# Mutating a nanobody against an ImmA/IrrE family metallo-endopeptidase

The target is an ImmA/IrrE family metallo-endopeptidase from Microbacterium resistens, or possibly one domain of it.

Target sequence: MLTHLISVAEDLGLSVVWRKRAKRGGFHEGSRTIRLNPDQSDRVTISVLTHEIAHAVFGDTYTPYGPARAKQERRADEWAALYLITPERYAAAEERRGVHAAALAFELGVTIELVEGFQRLLQRHGDVTYVSARMGAGQWRHRSGVA

The site spans several helices, adjoining loops and the C-terminal tail. The binder is a nanobody, a single antibody domain with three variable loops, CDR1 to CDR3.

Starting nanobody: QVQLVESGGGLVQAGGSLRLSCAVSGRISLYRTLGWFRQAPGKEREFVATIDLIDGSTLYADSVKGRFTISRDTAKNMVFLQMNSLKIEDTALYYCAVAVGVIRVNGEWRDVYGYWGQGTQVTVSS

Computed backbone of the complex, before any changes:
């Protein structure tokens, strides 16, 4: 998974650098660089890298406005959650561990933030067919083929 | 953003084989799941097969299991559907599509497909 995600970042024209800071990782839009802390678990590294890739996918830029920044962060977590967590694996984990995000994060091998992002998508959609608006512009309004 | 173009359709006798291709423009690596679907005239679109573009795992509709094989060429940004032992009931317009989300319907999880090709016609004659 990590090797694949580094390849995805490089295909997007991003540099991945390993440097310890207070935060687990970051995306710098001007230099097109993802920074990752080197002394963290595979679970954290994979989840943070995918989250920072999401910022590049959405073209996110720095904003000091708290509500706009929070929206960027939620969208990045939701994109990373859908990328890393399959419906089959989530269903099996929920059956085994219940609905508590910390237990699911352990079972799914991701951070709590990504499990919470996945669960927010479920609460928004319920049992209704819906395309996530955060996966592509304008696609959330159209029902597509359901497998 | 991605564009999908199917090819490899045509006329074939029952029991014959065809290989469909899905050429993916843009960055296929941003998507997890690609599926093949088909639609016969006057019928609803039905699921045929999916592939996980990261781990290579596959899923097939019962009607095609053992006869159809979905595969990927990562170097060429292409996905294939090998169709063997074709039957008259396999006649349809075949589409490839990429998943953009998930839903839960009647207690079951399903992928939601947001980008579709134009389709390629497969006609099976007796």
């Amino acid at each position: 998974m990590l090797t694949h995600l580094i390849s995805v970042a490089e295909d997007l024209g991003l540099s991945v650098v390993w440097r310890k800071r207070a935060k687990r990782g970051g995306f710098h839009e001007g230099s097109r660089t993802i920074r990752l802390n080197p002394d963290q678990s595979d679970r954290v590294t994979i989840s943070v890298l995918t989250h920072e890739i999401a910022h590049a996918v959405f073209g996110d830029t720095y904003t000091p406005y708290g509500p706009a920044r929070a929206k960027q962060e939620r969208r990045a977590d939701e994109w990373a959650a859908l990328y890393l967590i399959t419906p089959e694996r989530y269903a099996a984990a929920e059956e085994r561990r219940g609905v508590h995000a910390a237990a699911l994060a352990f079972e799914l091998g991701v951070t709590i933030e990504l499990v919470e992002g996945f669960q927010r998508l479920l609460q928004r959609h319920g049992d209704v067919t819906y395309v996530s608006a955060r996966m592509g512009a304008g696609q959330w309004r159209h029902r597509s083929g359901v497998a | 953003q991605v564009q999908l173009v199917e090819s490899g359709g045509g006329l074939v006798q029952a029991g014959g084989s065809l290989r469909l291709s899905c050429a993916v423009s843009g960055r296929i690596s941003l998507y997890r799941t690609l599926g093949w679907f088909r639609q016969a005239p006057g019928k609803e679109r039905e699921f045929v097969a999916t592939i996980d573009l990261i781990d290579g795992s596959t899923l097939y509709a019962d009607s095609v299991k053992g006869r159809f094989t979905i595969s990927r060429d990562t170097a060429k940004n292409m996905v294939f559907l090998q169709m063997n032992s074709l039957k008259i009931e396999d006649t349809a317009l075949y589409y490839c599509a990429v998943a953009v989300g998930v839903i839960r319907v009647n207690g079951e999880w399903r992928d939601v497909y947001g980008y579709w090709g134009q389709g390629t016609q497969v006609t099976v004659s007796s």

Residues are numbered sequentially along each chain, not by an antibody scheme. All structures and binding changes here are computational predictions rather than observations. Each mutant is compared with the parent sequence, meaning the best design up to that point.

## Y31M

Tyr31 in CDR1, which only grazes target Tyr83, becomes methionine. Predicted binding is weaker, and the parent sequence stays. The mutant cannot be placed reliably on the target, and so faint an original contact does not explain the loss.

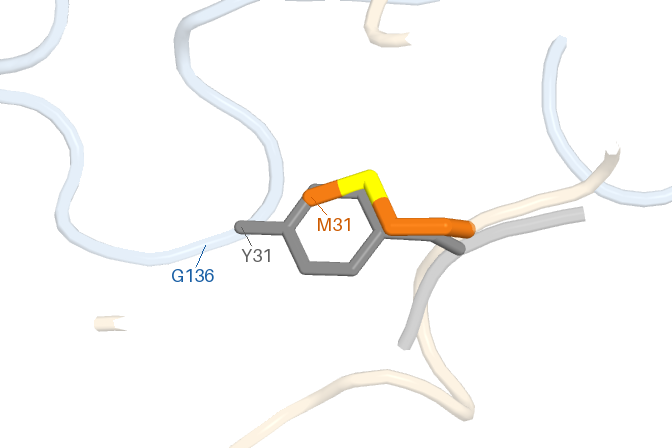
Y31M with target Gly136; in the close-ups, the old side chain is gray, the new one orange and target residues blue. The close-ups each come from a single predicted structure, whose polar contacts are dashed; the discussion ignores those that don't recur across predictions.

## L30R

Leu30 in CDR1 rests against target Leu12, Val57 and Trp79, and is replaced by arginine. The calculation strongly disfavors the mutation and finds no trustworthy bound arrangement. These target side chains form a hydrophobic patch, which probably cannot compensate for stripping water from a charged group.

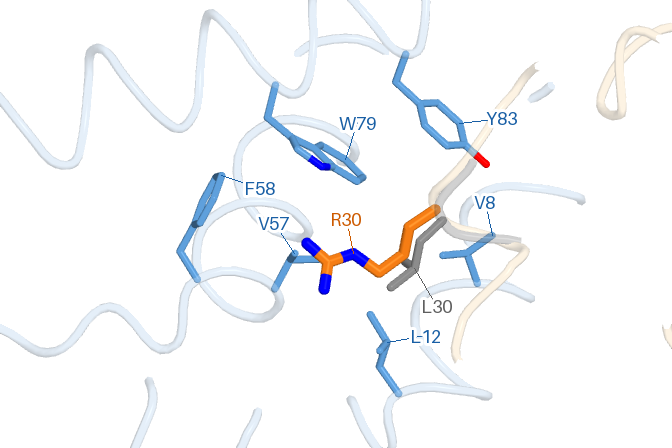
L30R laid onto the parent's pose, with target Leu12, Val57, Trp79 and their neighbors.

## Y115G

Glycine replaces Tyr115 in CDR3, removing a ring that lies against target Gln139. Predicted binding is stronger, and this mutant becomes the parent sequence. Gly115 makes no consistent contact with the target, so the contacts do not explain the gain. One possibility is that a more flexible backbone helps CDR3 settle.

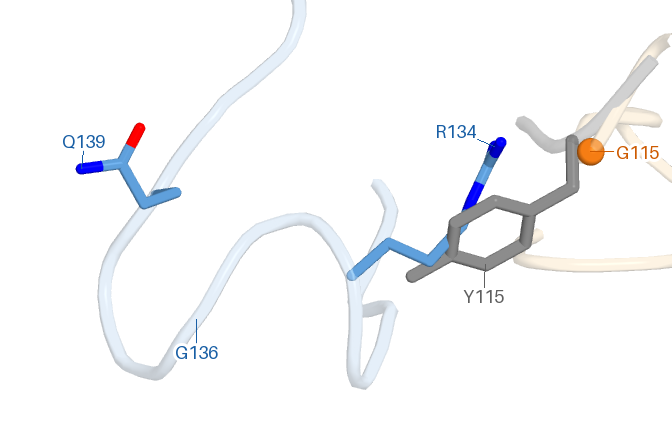
Y115G with target Arg134, Gly136 and Gln139.

## R110V

In the new parent, Arg110 of CDR3 just brushes target Pro87. Changing it to valine makes predicted binding much weaker and leaves the complex uncertain. That light contact cannot account for the effect; perhaps the loop needs the charge or accommodates a branched residue poorly.

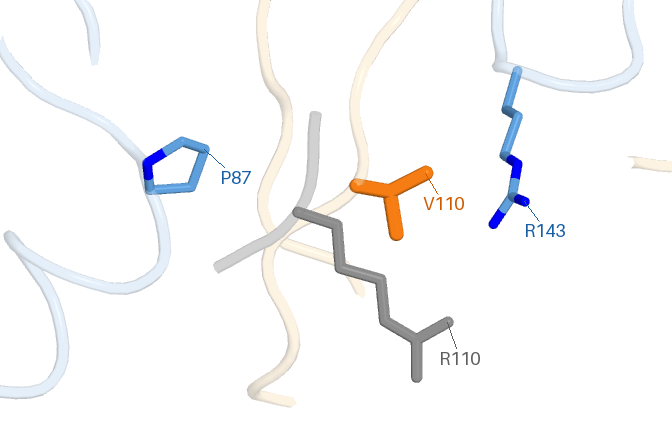
R110V with target Pro87 and Arg143.

## V102W

Val102 in CDR3 sits among target Leu82, Pro87 and Phe118, and is enlarged to tryptophan. The mutant is disfavored by the calculation.

Trp102 keeps those neighbors and reaches target Val131, but the nanobody shifts. Its Arg104 loses a salt bridge to target Glu94, and its Trp109 leaves target Tyr90 and Ala91. The larger ring seems to fit only at the expense of nearby packing.

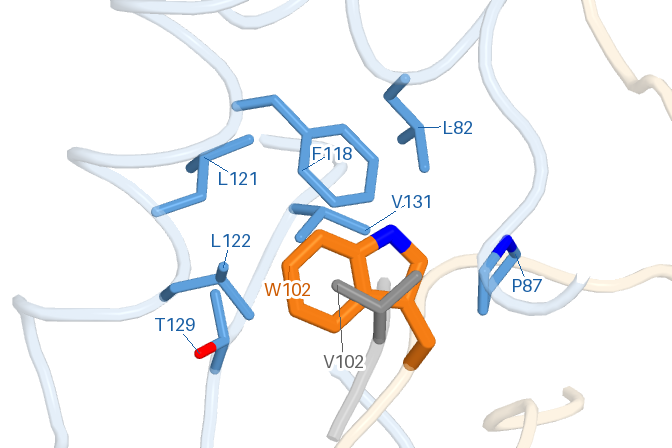
V102W with target residues including Leu82, Pro87, Phe118 and Val131.

## V102T

The same valine, with the same nonpolar neighbors, now becomes threonine. Predicted binding is far weaker, with no dependable model of the complex. Threonine has nearly the shape of valine but carries a hydroxyl in place of a methyl, so the likely cost is burying a polar group.

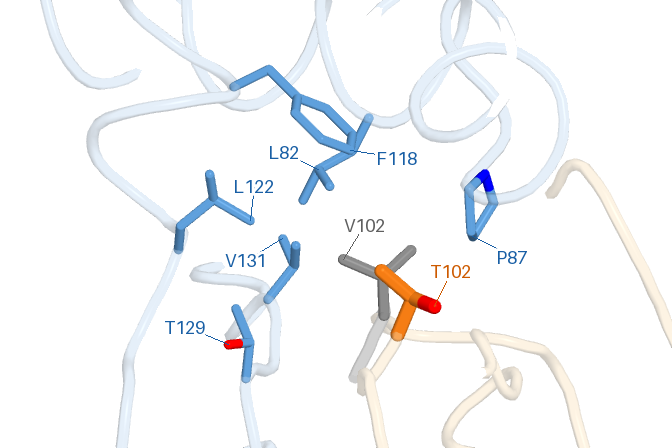
V102T with target residues including Leu82, Pro87 and Phe118.

## L30Y

Tyrosine takes the place of nanobody Leu30 against target Leu12, Val57 and Trp79. This mutant is heavily disfavored by the calculation, and its position on the target is unresolved. Together with L30R, the result suggests that the patch prefers a nonpolar side chain of moderate size.

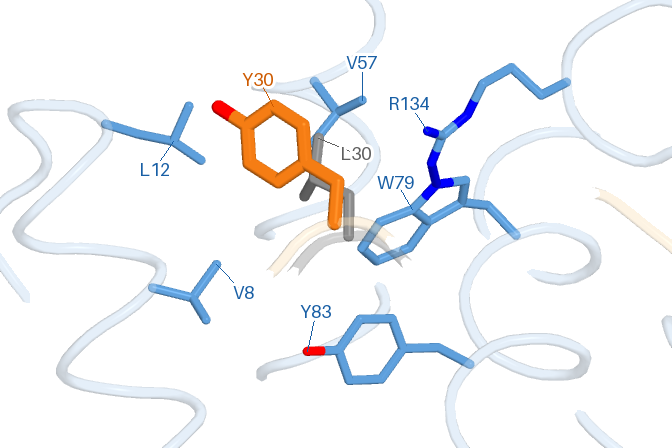
L30Y with target residues including Leu12, Val57 and Trp79.

## R32S

Arg32 in CDR1 hydrogen-bonds to the backbone of target Tyr83 and leans on target Thr86. With serine here, predicted binding is much weaker, and no convincing pose emerges. Serine is probably too short to reach that backbone.

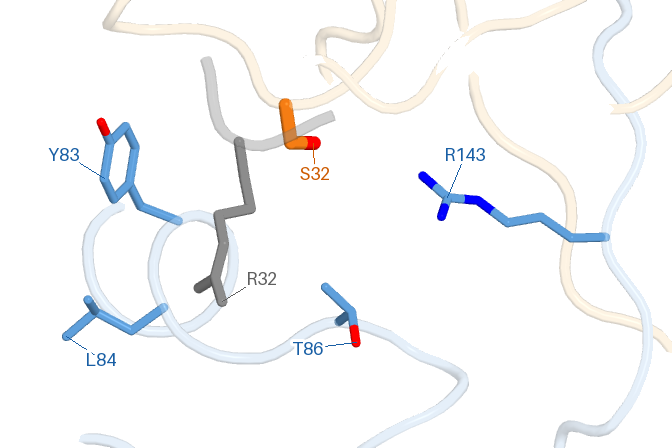
R32S with target Tyr83, Leu84, Thr86 and Arg143.

## W109H

Trp109 in CDR3 covers target Pro87, Tyr90, Ala91 and Leu122, and is mutated to histidine. Predicted binding is about the same, so the parent sequence is retained.

His109 hydrogen-bonds to target Glu88 in a shifted pose. Nanobody Ser29 gains a hydrogen bond to target Asp11, and nanobody Ile103 meets target Phe118 and Leu122. Meanwhile, nanobody Arg27 loses its packing against target Asp11, and nanobody Arg104 its salt bridge to target Glu94. The gains and losses appear to cancel.

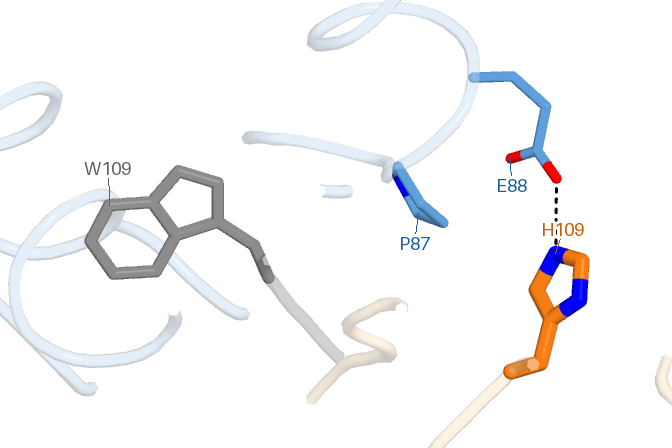
W109H with target Pro87 and Glu88, the parent laid onto the mutant's pose.

## R32K

Lysine replaces nanobody Arg32, which contacts the target's Tyr83 backbone and Thr86. The calculation strongly disfavors the exchange and cannot settle on a pose. Positive charge alone seems insufficient: lysine lacks the flat guanidinium group that lets arginine donate hydrogen bonds in several directions.

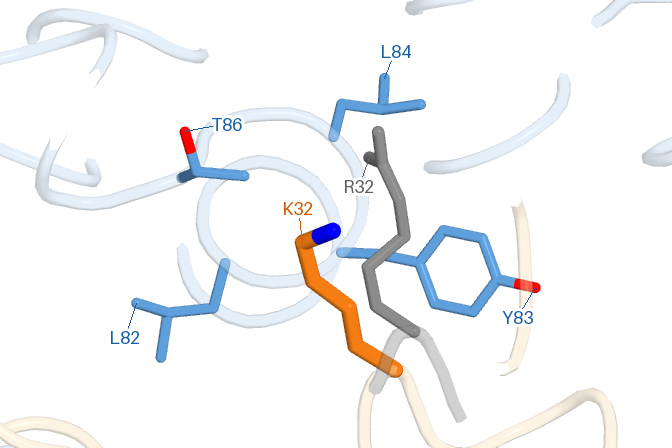
R32K with target Leu82, Tyr83, Leu84 and Thr86.

## D111N

Asp111 in CDR3 touches target Pro87 and lies near target Glu88. It is changed to asparagine. Predicted binding is much stronger, and D111N joins Y115G in the parent sequence.

Asn111 still touches target Pro87. The likely benefit is that a neutral amide of similar shape removes the repulsion between two carboxylates. The pose also moves and the salt bridge from nanobody Arg104 to target Glu94 is lost, which suggests that this pairing is dispensable.

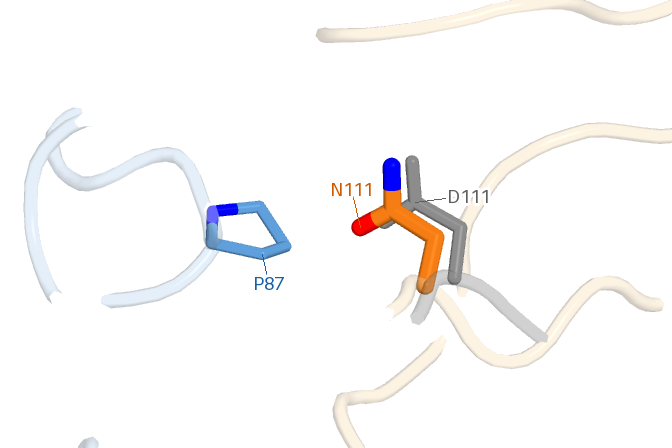
D111N with target Pro87.

## R32Q

Nanobody Arg32 now hydrogen-bonds to the backbone of target Tyr83 and Leu84 and lies against target Tyr83 and Thr86. Substituting glutamine makes predicted binding far weaker, with no reliable structure. Serine, lysine and glutamine can all donate hydrogen bonds, so this position appears to need the particular reach and geometry of arginine.

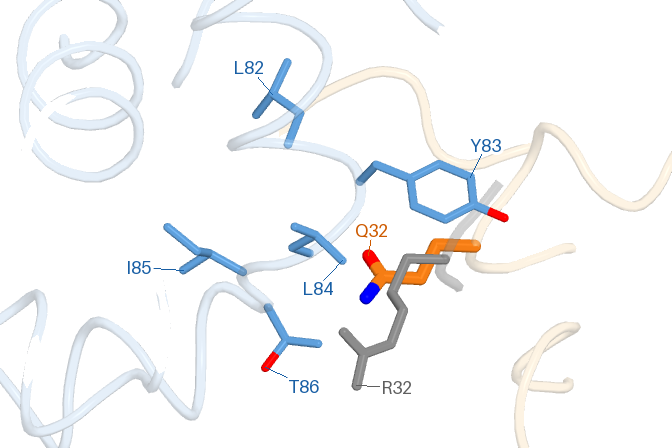
R32Q with target residues Leu82 through Thr86.

## I54H

Ile54 in CDR2, nestled against target Met1, His4 and Tyr83, becomes histidine. The mutation is strongly disfavored by the calculation. The pose shifts, yet His54 touches the same residues, so the contacts alone give no explanation. A polar ring may suit this surface less well than an aliphatic chain.

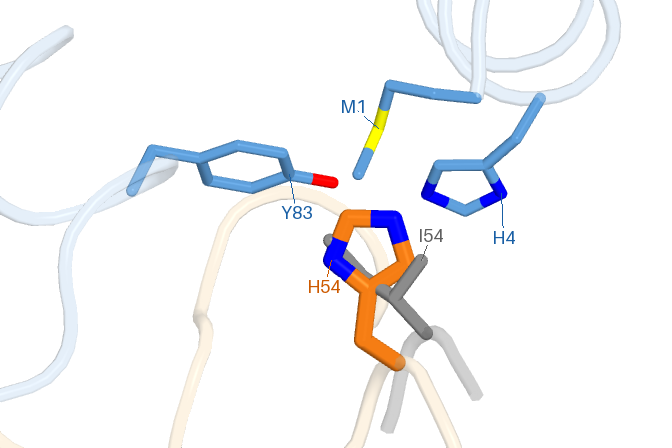
I54H with target Met1, His4 and Tyr83.

## S29R

Ser29 in CDR1 uses its backbone to hydrogen-bond with target Tyr83. An arginine here leaves predicted binding essentially unchanged and is not carried forward.

In a shifted pose, Arg29 keeps the backbone bond, packs against target Ser7 and Val8, hydrogen-bonds to that serine and forms a salt bridge with target Asp11. The cost of desolvating and ordering a long side chain may offset these additions.

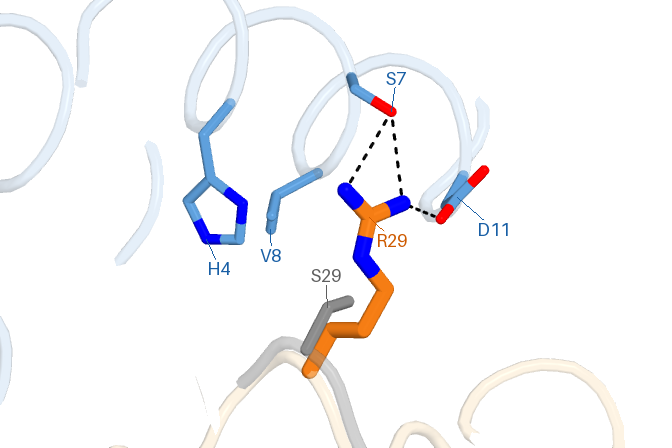
S29R with target His4, Ser7, Val8 and Asp11.

## W109Y

Nanobody Trp109, which now contacts target Pro87, Tyr90, Ala91, Glu94, Phe118 and Leu122, becomes tyrosine. The calculation favors this mutant, making it the parent sequence.

Tyr109 keeps all that packing except with target Phe118 and adds a hydrogen bond to target Glu94. As the pose adjusts, nanobody Ile103 meets target His125, and nanobody Arg104 forms a salt bridge with target Asp127. Tyrosine may help by adding a polar bond while preserving packing that histidine gives up, although the neighboring changes could also contribute.

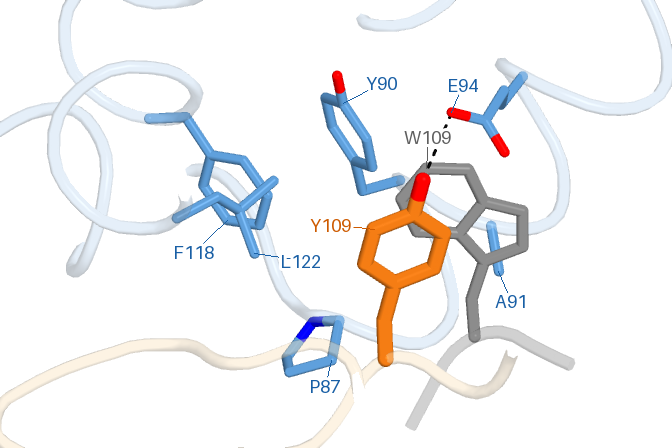
W109Y with target Pro87, Tyr90, Ala91, Glu94, Phe118 and Leu122.

## S29R in the W109Y background

Nanobody Ser29, still bonded through its backbone to target Tyr83, again becomes arginine. The calculation shows no clear preference, and serine stays.

Arg29 retains the backbone bond and reaches target Ser7 and Val8, this time without the salt bridge. The nanobody shifts, and its framework loses contacts: Phe37 with target Gly145 and Ala147, and Phe47 with target Ala147. Contact at one end of the target seems to be traded for contact at the other.

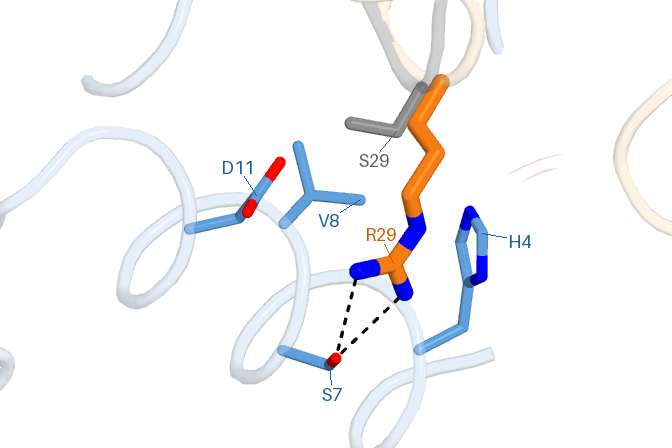
S29R in the W109Y background, with target His4, Ser7, Val8 and Asp11.

## I54K

Lysine replaces nanobody Ile54 beside target Met1, His4 and Tyr83. Predicted binding is weaker. Of these target residues, only Met1 remains in contact. As with histidine, the result is consistent with a preference for a nonpolar side chain.

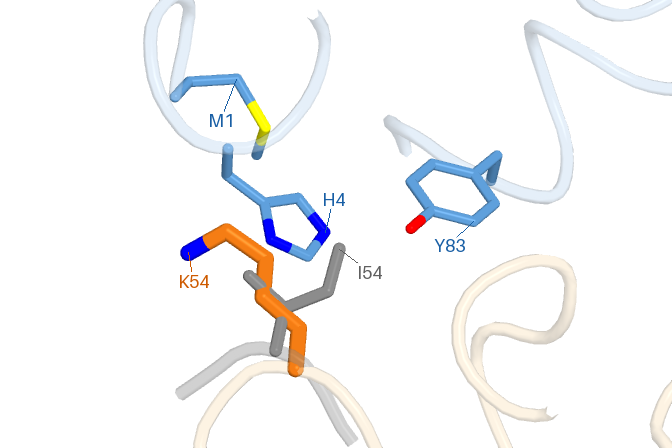
I54K with target Met1, His4 and Tyr83.

## I103N

Ile103 in CDR3 lies against target His125 and Val146 and is mutated to asparagine. Predicted binding hardly changes, and the parent sequence stands.

Asn103 keeps the contact with target His125. The pose moves, separating nanobody Phe37 from target Gly145 and nanobody Arg104 from target Asp127. The contacts do not reveal why these losses cost so little.

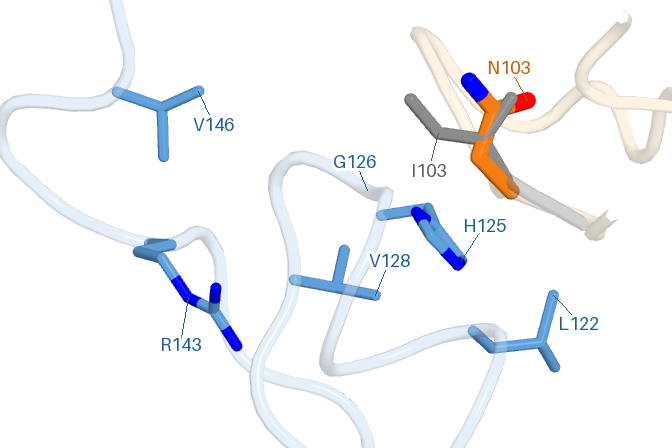
I103N with target residues including His125 and Val146.

## Y115G, D111N and W109Y together

The best design carries these three CDR3 mutations. Its predicted binding is much stronger than that of the starting nanobody, and its interface is modelled with confidence.

Final nanobody: QVQLVESGGGLVQAGGSLRLSCAVSGRISLYRTLGWFRQAPGKEREFVATIDLIDGSTLYADSVKGRFTISRDTAKNMVFLQMNSLKIEDTALYYCAVAVGVIRVNGEYRNVYGGWGQGTQVTVSS

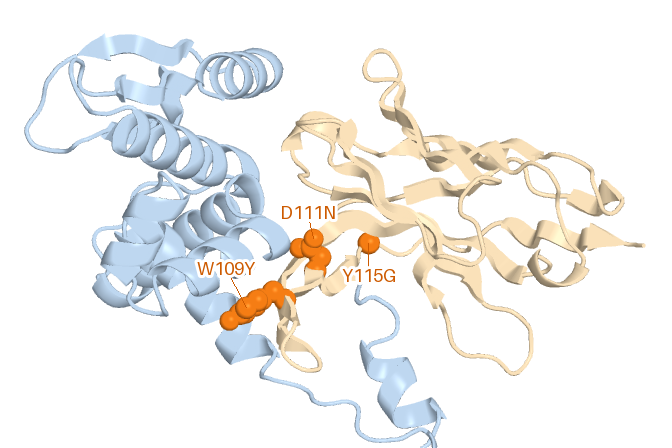
The final complex, with the target pale blue, the nanobody pale orange and the side chains that differ from the start as orange spheres.

## What the predictions favor at this site

The predictions favor compact aliphatic side chains at three nanobody positions. In the final model, Leu30 meets target Leu12, Val57 and Trp79; Ile54 meets target Met1, His4 and Tyr83; and Val102 meets target Phe118, Leu121 and Leu122. They also favor arginine at nanobody position 32, where it bonds to the target backbone, and arginine over valine at 110, which ends up against the target's tail.

Elsewhere in CDR3, the calculation prefers tyrosine at 109, combining aromatic packing with a hydrogen bond to target Glu94, along with neutral asparagine at 111 and glycine at 115. Nanobody positions 29 and 103 tolerate the replacements tried, without benefit.

The predictions argue against polar or oversized side chains at the three aliphatic positions, against replacing nanobody Arg32 even with lysine, and against a negative charge near target Glu88. Added contacts alone do not ensure stronger predicted binding, especially when making them disturbs the rest of the interface.